The target is a thioesterase from Rhodospirillales.

Target sequence: MSPEASAQPWTILRPHRIRWAECDLYGHVNHAAYLTLFEDLRVDHWQALSGRPVSPEFAGPVVAQIEARYLRAVGFNDEVMLACRVAGFRRTSFVHEYALLKDGEACCTARAVCVITRQDTGEKVPIWAELRDKLLGEGAAEG

Starting binder sequence: MDWEEKFARAVAKMSEKERKEVLRVFEKAFELSDNANGVYVSYKGELYYLSREEFEKYKKEYLQ

Modelled complex:
Amino acid sequence: MSPEASAQPWTILRPHRIRWAECDLYGHVNHAAYLTLFEDLRVDHWQALSGRPVSPEFAGPVVAQIEARYLRAVGFNDEVMLACRVAGFRRTSFVHEYALLKDGEACCTARAVCVITRQDTGEKVPIWAELRDKLLGEGAAEG
Amino acid sequence: MDWEEKFARAVAKMSEKERKEVLRVFEKAFELSDNANGVYVSYKGELYYLSREEFEKYKKEYLQ
Repeated sequence: MSPEASAQPWTILRPHRIRWAECDLYGHVNHAAYLTLFEDLRVDHWQALSGRPVSPEFAGPVVAQIEARYLRAVGFNDEVMLACRVAGFRRTSFVHEYALLKDGEACCTARAVCVITRQDTGEKVPIWAELRDKLLGEGAAEG
Repeated sequence: MDWEEKFARAVAKMSEKERKEVLRVFEKAFELSDNANGVYVSYKGELYYLSREEFEKYKKEYLQ
């Protein structure tokens, strides 16, 4: 896979201005704050894909792991674009990819493994047909 | 959900400045995903979706 190859498009994007509270004493976005920003996208994206809110009453995504790369510092009052997409999925899980972009360049990227889980039982739930079709239509790879 | 209808209703209630703002967010989103047929955009706490074709129509109407 090369930078010139057809890349999967971002599915959802959100403009964001970096807040004072998101920064550490060095004047840069705290590494943990990125995860909270990406969570907002995960919630919105789940609603768009599934038609269901993230709620204890419905099966929904539970993050099993997340990894992040911090590529360029981002400071207070910077205007950025938050983005996410589903890179791939399996029977009961999918992988979210995230980026925080400044001037079109990734400053932070992350990947989260999300498991569709019943909140009342902890049981994994298979990706249902309509969701699978949307994921495929958005370019996610079936694994 | 009819995403274009949701956007049209929202745009009808927006000021001219807000209309241009949200459409510029869509424009940037499509630039960042230049092979996308449509994108979701979160603007002021609300989620919208436009296909590229629908966006081009709104762009002609409101982004002069």

All structures and binding changes described here are computed predictions, and none has been checked by experiment.

Round 1 mutates the binder with K28->E, D34->P and S42->G, and the predicted effect is positive. Position 28, in the second helix, rests against target M81 with either charge. G42, in the first strand, gives up serine's contact with target R14 but keeps the backbone hydrogen bond to target L13, while binder N35 loses touch with target P9. P34 makes no steady contact, though proline may stiffen its loop. The three mutations, whose effects cannot be separated, form the working design.

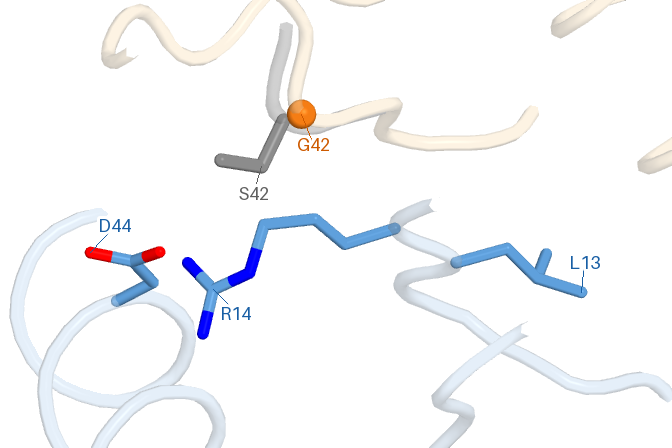
S42->G near target L13, R14 and D44, with the old side chain gray, the new one orange and target residues blue. Each close-up shows one of several predicted models, with close polar atoms joined by dashes; the text counts only contacts that most of the models share.

Round 2 tries E28->K, S33->N and G42->S, and the variant ranks worse. S42 regains target R14 and adds a hydrogen bond to target D44, and N33 adds side-chain contact with target W10. However, binder L32 loses target L13 and M81, and binder V39 also loses L13. The polar gain probably does not repay the lost hydrophobic packing, and the working design stands.

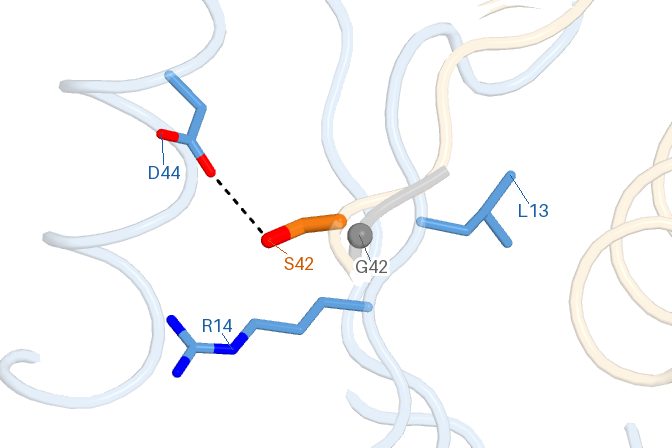
G42->S beside target L13, R14 and D44.

In round 3, A29->G, L32->I and V39->L give a poorer predicted binder. L39 adds contact with target T11, but the second helix loosens around target L13: G29 only grazes it, and I32 keeps just target M81 and L101. Removing alanine's methyl group and moving leucine's branch toward the backbone may leave L13 less well covered. None of these is kept.

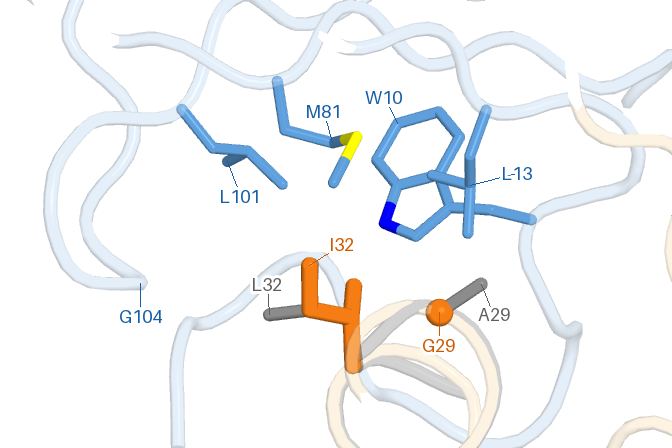
L32->I and A29->G with target W10, L13, M81, L101 and G104.

Round 4 combines V11->F, E28->K, A36->G and V39->L, and the result outperforms the working design in silico. K28 still meets target M81, while G36 now only brushes target P9, and L39 brushes target W10, T11 and L13. In the binder's loop, S33 shifts its packing from target P9 to W10, and N35 gains a hydrogen bond to the backbone of target A7. F11, in the first helix, makes no steady target contact. The loop may simply sit better, but no single mutation can be credited. All four are carried forward.

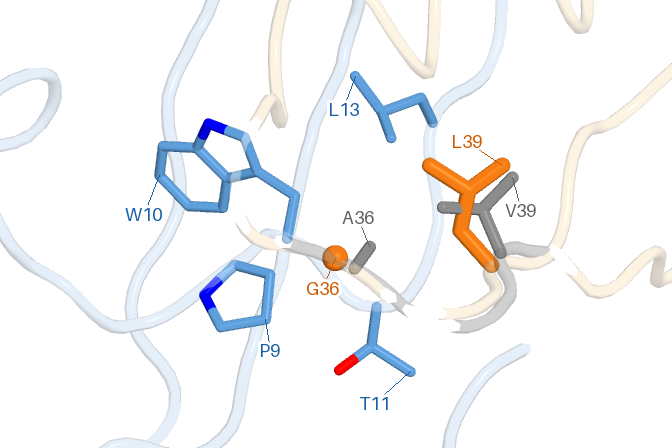
V39->L and A36->G next to target P9, W10, T11 and L13.

With A29->F, Y40->T and G42->Q, round 5 ranks far worse and yields no reliable binding arrangement. Binder Y40 had paired its backbone with target T11 and L13 and laid its side chain against target T11, I12 and A48. Threonine offers much less surface, and the larger residues at 29 and 42 may crowd target L13. The variant is dropped.

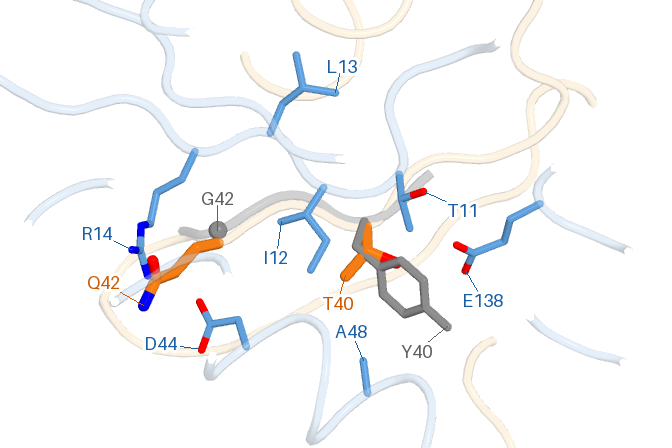
Y40->T and G42->Q laid onto the earlier design's pose, near target T11, I12, L13, R14, D44 and A48.

Round 6 makes G36->M and L47->I, which are expected to reduce affinity. M36 reaches target P9 and T11, and binder L39 settles against T11, but binder Y40 loses its packing there and N35 loses its bond to target A7. In the second strand, I47 retains target D44 but loses I12. The new contacts seem to displace more useful ones, and the working design is unchanged.

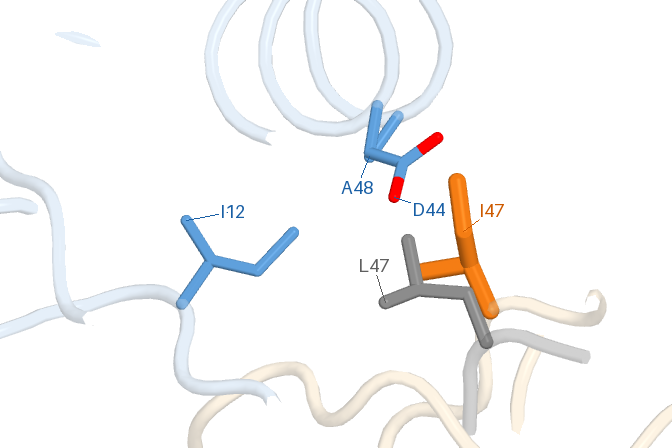
L47->I beside target I12, D44 and A48.

Round 7 introduces A29->G, S33->M, G36->W and L47->K. The predicted effect is strongly negative, with no dependable placement of the binder. Methionine lacks the hydroxyl that lets S33 bond to the backbone of target W10, tryptophan adds bulk near target P9, and lysine brings charge next to target I12. Any of these, or the loss of A29's methyl group, could contribute, and all are discarded.

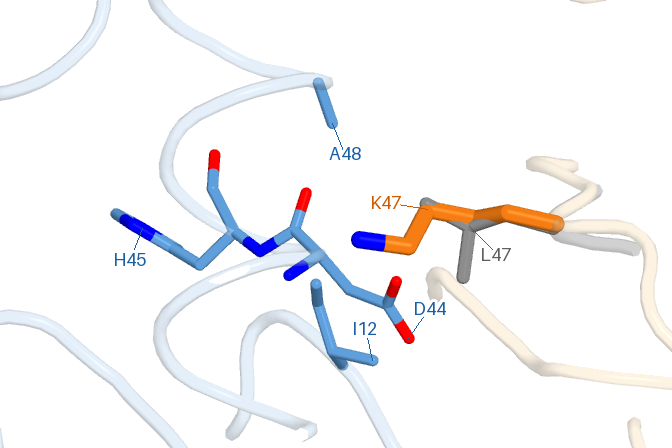
L47->K laid onto the earlier design's pose, with target I12, D44, H45 and A48.

For round 8, S33->Y, N35->M and Y40->L produce a much poorer predicted binder whose position is uncertain. The loop gives up both small polar residues that bonded to the target backbone, at W10 and A7, and position 40 loses its ring. Extra hydrophobic surface is unlikely to replace such directional bonds, and the variant is set aside.

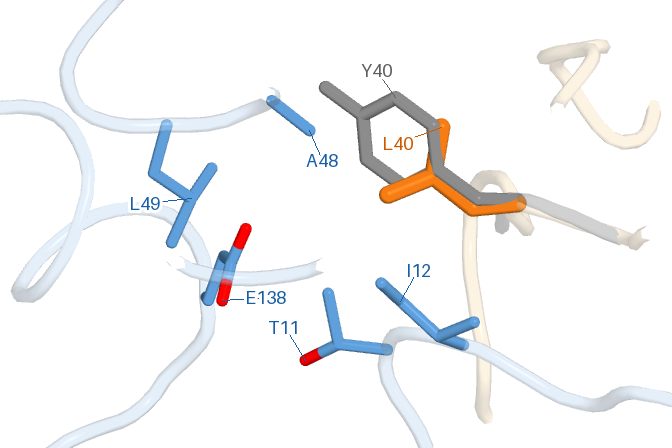
Y40->L laid onto the earlier design's pose, near target T11, I12, A48, L49 and E138.

Round 9 pairs G42->E with L47->K and underperforms badly in silico. The new charges might seem suited to target R14 and D44, but no credible complex emerges. Shedding water from charged groups is costly, and lysine may fit target I12 less well than leucine did. Neither mutation is retained.

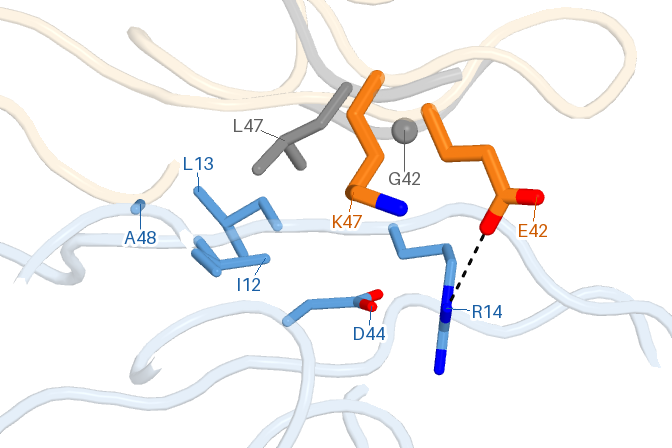
G42->E and L47->K with target I12, L13, R14, D44 and A48.

Round 10 tests K17->E, G36->A and Y43->F, and the predicted effect is neutral. Binder positions 17 and 43 have no steady target contact before or after, and A36 only skims target P9 and W10. With so little altered at the interface, the working design stays.

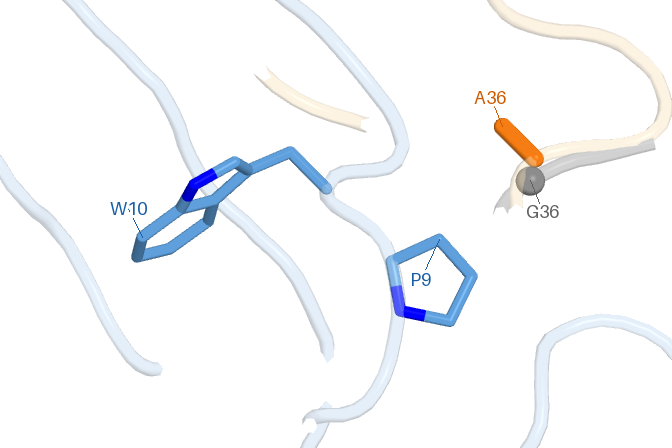
G36->A near target P9 and W10.

In round 11, G36->A and G38->A make a better predicted binder. A36 now sits firmly against target P9, which glycine only brushed. A38, in the first strand, has no steady target contact but may restrain the backbone. Since A36 brought no net gain with different partners in round 10, A38 may matter, although it is never tested alone. Both enter the working design.

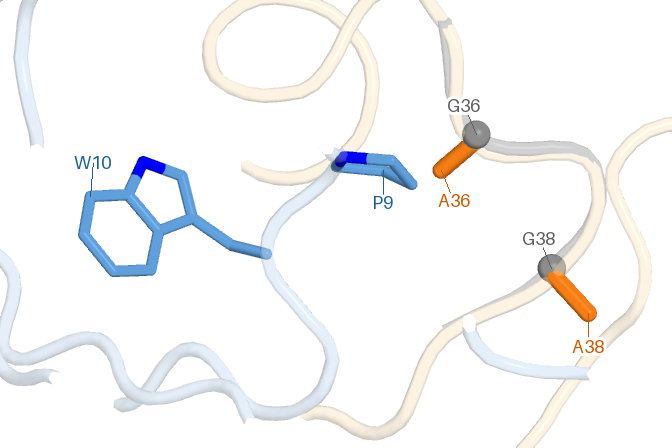
G36->A and G38->A with target P9 and W10.

Round 12 applies V25->I, A29->P, L39->I and Y40->F, and ranks far worse, leaving the binding mode unresolved. Three mutations are conservative, although binder V25, which lay against target P15, may have little room to grow. Proline is the likeliest problem, because it would disrupt the helix where A29 meets target L13. The set is rejected.

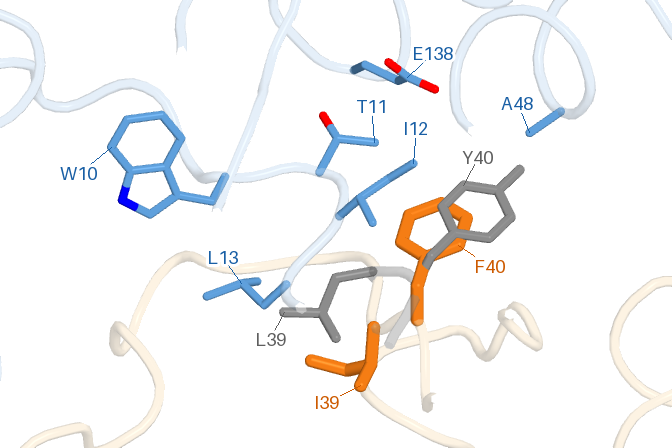
Y40->F and L39->I laid onto the earlier design's pose, with target W10, T11, I12, L13, A48 and E138.

A29->S, L39->V and Y40->R, in round 13, are expected to reduce affinity sharply, and the binder finds no convincing position. V39 was tolerated in earlier designs, so suspicion falls on the other two. These put a hydroxyl against target L13 and a flexible, charged chain where a ring covered target I12 and A48. Nothing is carried forward.

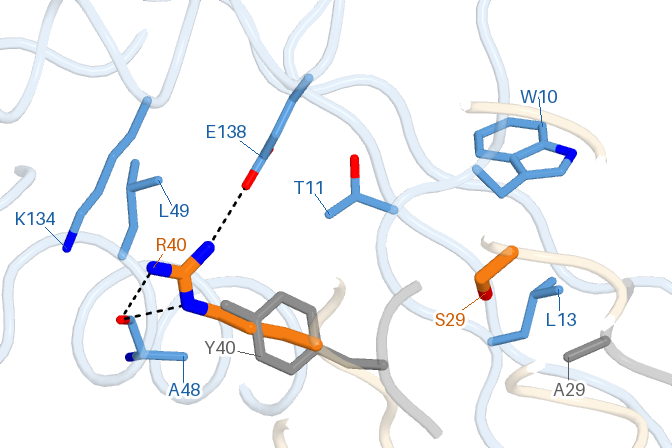
Y40->R and A29->S near target W10, T11, L13, A48, L49 and E138.

Round 14 brings K28->H, A29->R and A36->K, with a strongly negative predicted effect and no trustworthy complex. Histidine changes the shape presented to target M81, and long, charged chains replace the alanines touching target L13 and P9. Those nonpolar sites probably accommodate neither the bulk nor the charge, and the working design holds.

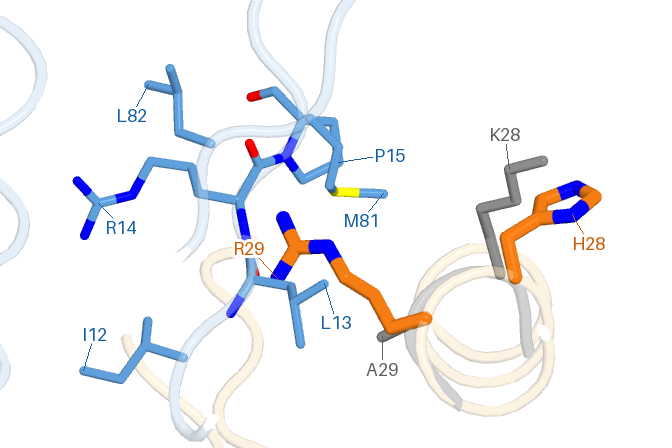
A29->R and K28->H laid onto the earlier design's pose, near target L13, R14, P15 and M81.

Round 15 makes G42->E and K57->R, and the variant is a far poorer predicted binder. E42 keeps the backbone bond to target L13 and adds both packing and a salt bridge with target R14. Position 57, in the third helix, stays clear of the target. These contacts do not explain the decline, but they show that a modelled salt bridge is no guarantee of improvement. The pair is dropped.

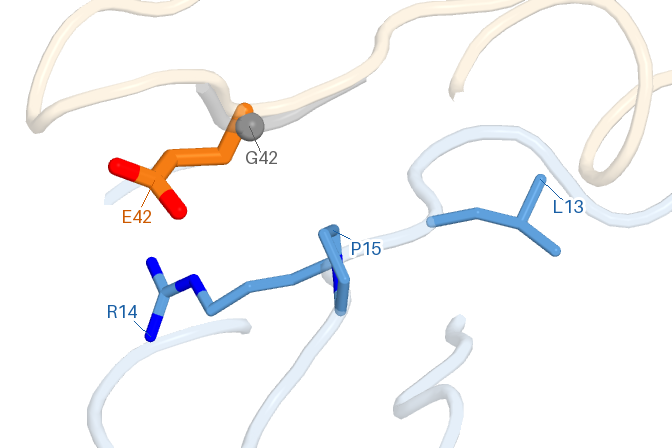
G42->E beside target L13, R14 and P15.

Round 16, with V25->L, L32->M and Y40->Q, underperforms by a wide margin in silico, and its docking is uncertain. Leucine adds bulk at target P15, flexible methionine replaces the leucine spanning target L13, M81 and L101, and polar glutamine replaces the ring at 40. Both the helix and the strand may therefore fit less well, and none of the mutations is adopted.

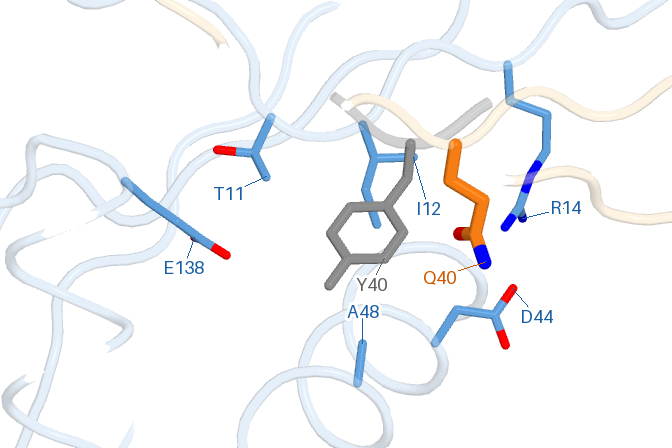
Y40->Q with target T11, I12, R14, D44, A48 and E138.

In round 17, V25->L, A29->K and L32->I rank far worse, giving no well-defined complex. The binder's strand is untouched, so altering the helix face alone appears enough to upset the interface. Lysine would place a charge near target L13, the residue that I32 failed to reach in round 3. The working design remains.

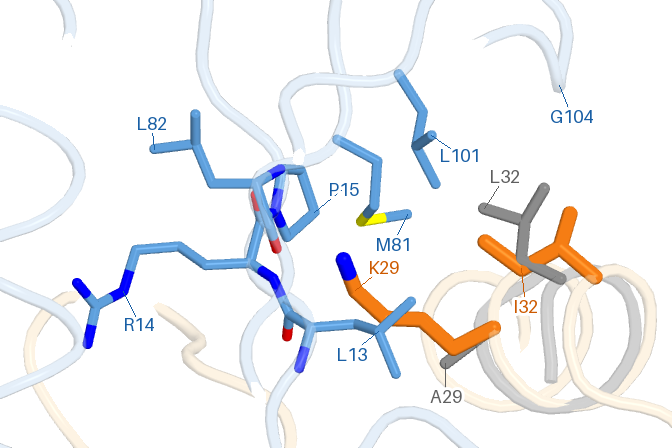
L32->I and A29->K laid onto the earlier design's pose, near target L13, P15, M81 and L101.

Round 18 tries V25->I, Y40->F and L47->R, which are expected to reduce affinity greatly and leave the binder without a reliable placement. Arginine replaces the leucine that lay against target I12, a plausible chemical mismatch. I25 and F40 also appeared together in round 12, so neither can be cleared or blamed individually. All three are discarded.

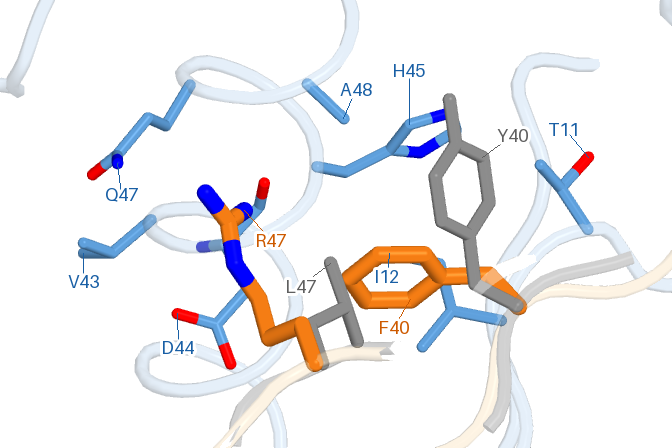
Y40->F and L47->R laid onto the earlier design's pose, near target T11, I12, D44 and A48.

Round 19 combines V25->L, S33->A and G42->L, and the predicted effect is strongly negative, with no settled binding mode. Alanine removes the hydroxyl available to the backbone of target W10, while the leucines may crowd target P15 and the strand pairing at target L13. The variant is not kept.

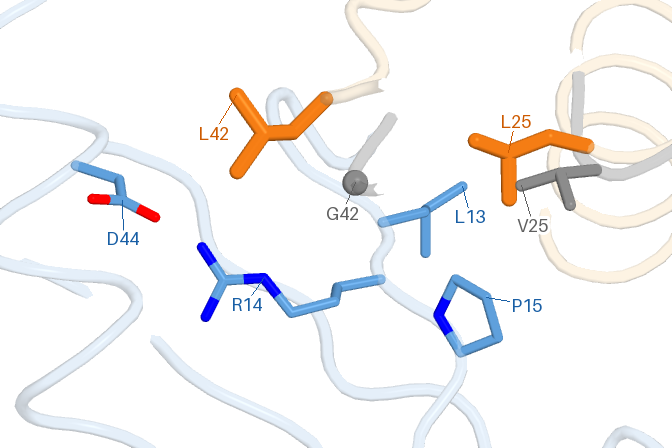
G42->L and V25->L with target L13, R14, P15 and D44.

The best design overall is the working design from round 11, which ranks far better than the start and has a confidently predicted interface. Its net mutations are V11->F, D34->P, G38->A, V39->L and S42->G. It also shows binder W3 resting against target A48.

Final binder sequence: MDWEEKFARAFAKMSEKERKEVLRVFEKAFELSPNANALYVGYKGELYYLSREEFEKYKKEYLQ

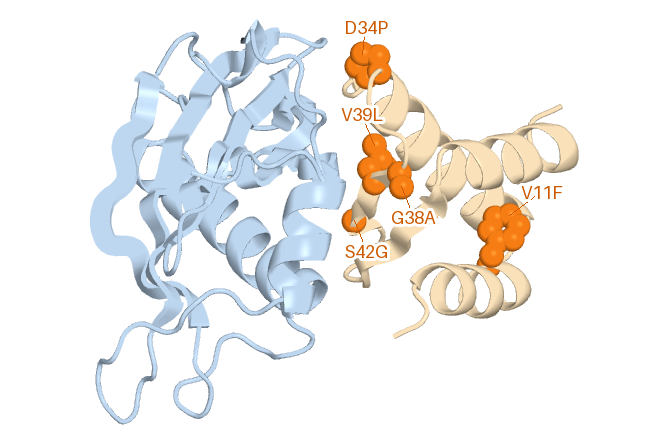
The whole final complex, with the target pale blue, the binder pale orange and side chains that differ from the start as orange spheres.

The predictions favor a binder that pairs a strand with the target's backbone at T11 and L13 and surrounds it with closely fitting, mostly nonpolar side chains. On the binder's strands, they favor tyrosine at 40 over target T11, I12 and A48, glycine at 42, and leucine at 47 against target I12. On the helix, they favor valine at 25 against target P15, alanine at 29 against target L13, and leucine at 32 across target L13, M81 and L101, while 28 accepts lysine or glutamate. The loop does best with small polar S33 and N35 bonding to the target backbone at W10 and A7, and a small residue at 36 beside target P9.

Because mutations were tested in groups, these preferences are inferences. The predictions argue against bulk or charge at binder positions 29, 36 and 42, charge at 47, larger residues at 25, replacing Y40, and trading hydrophobic packing for extra polar contacts.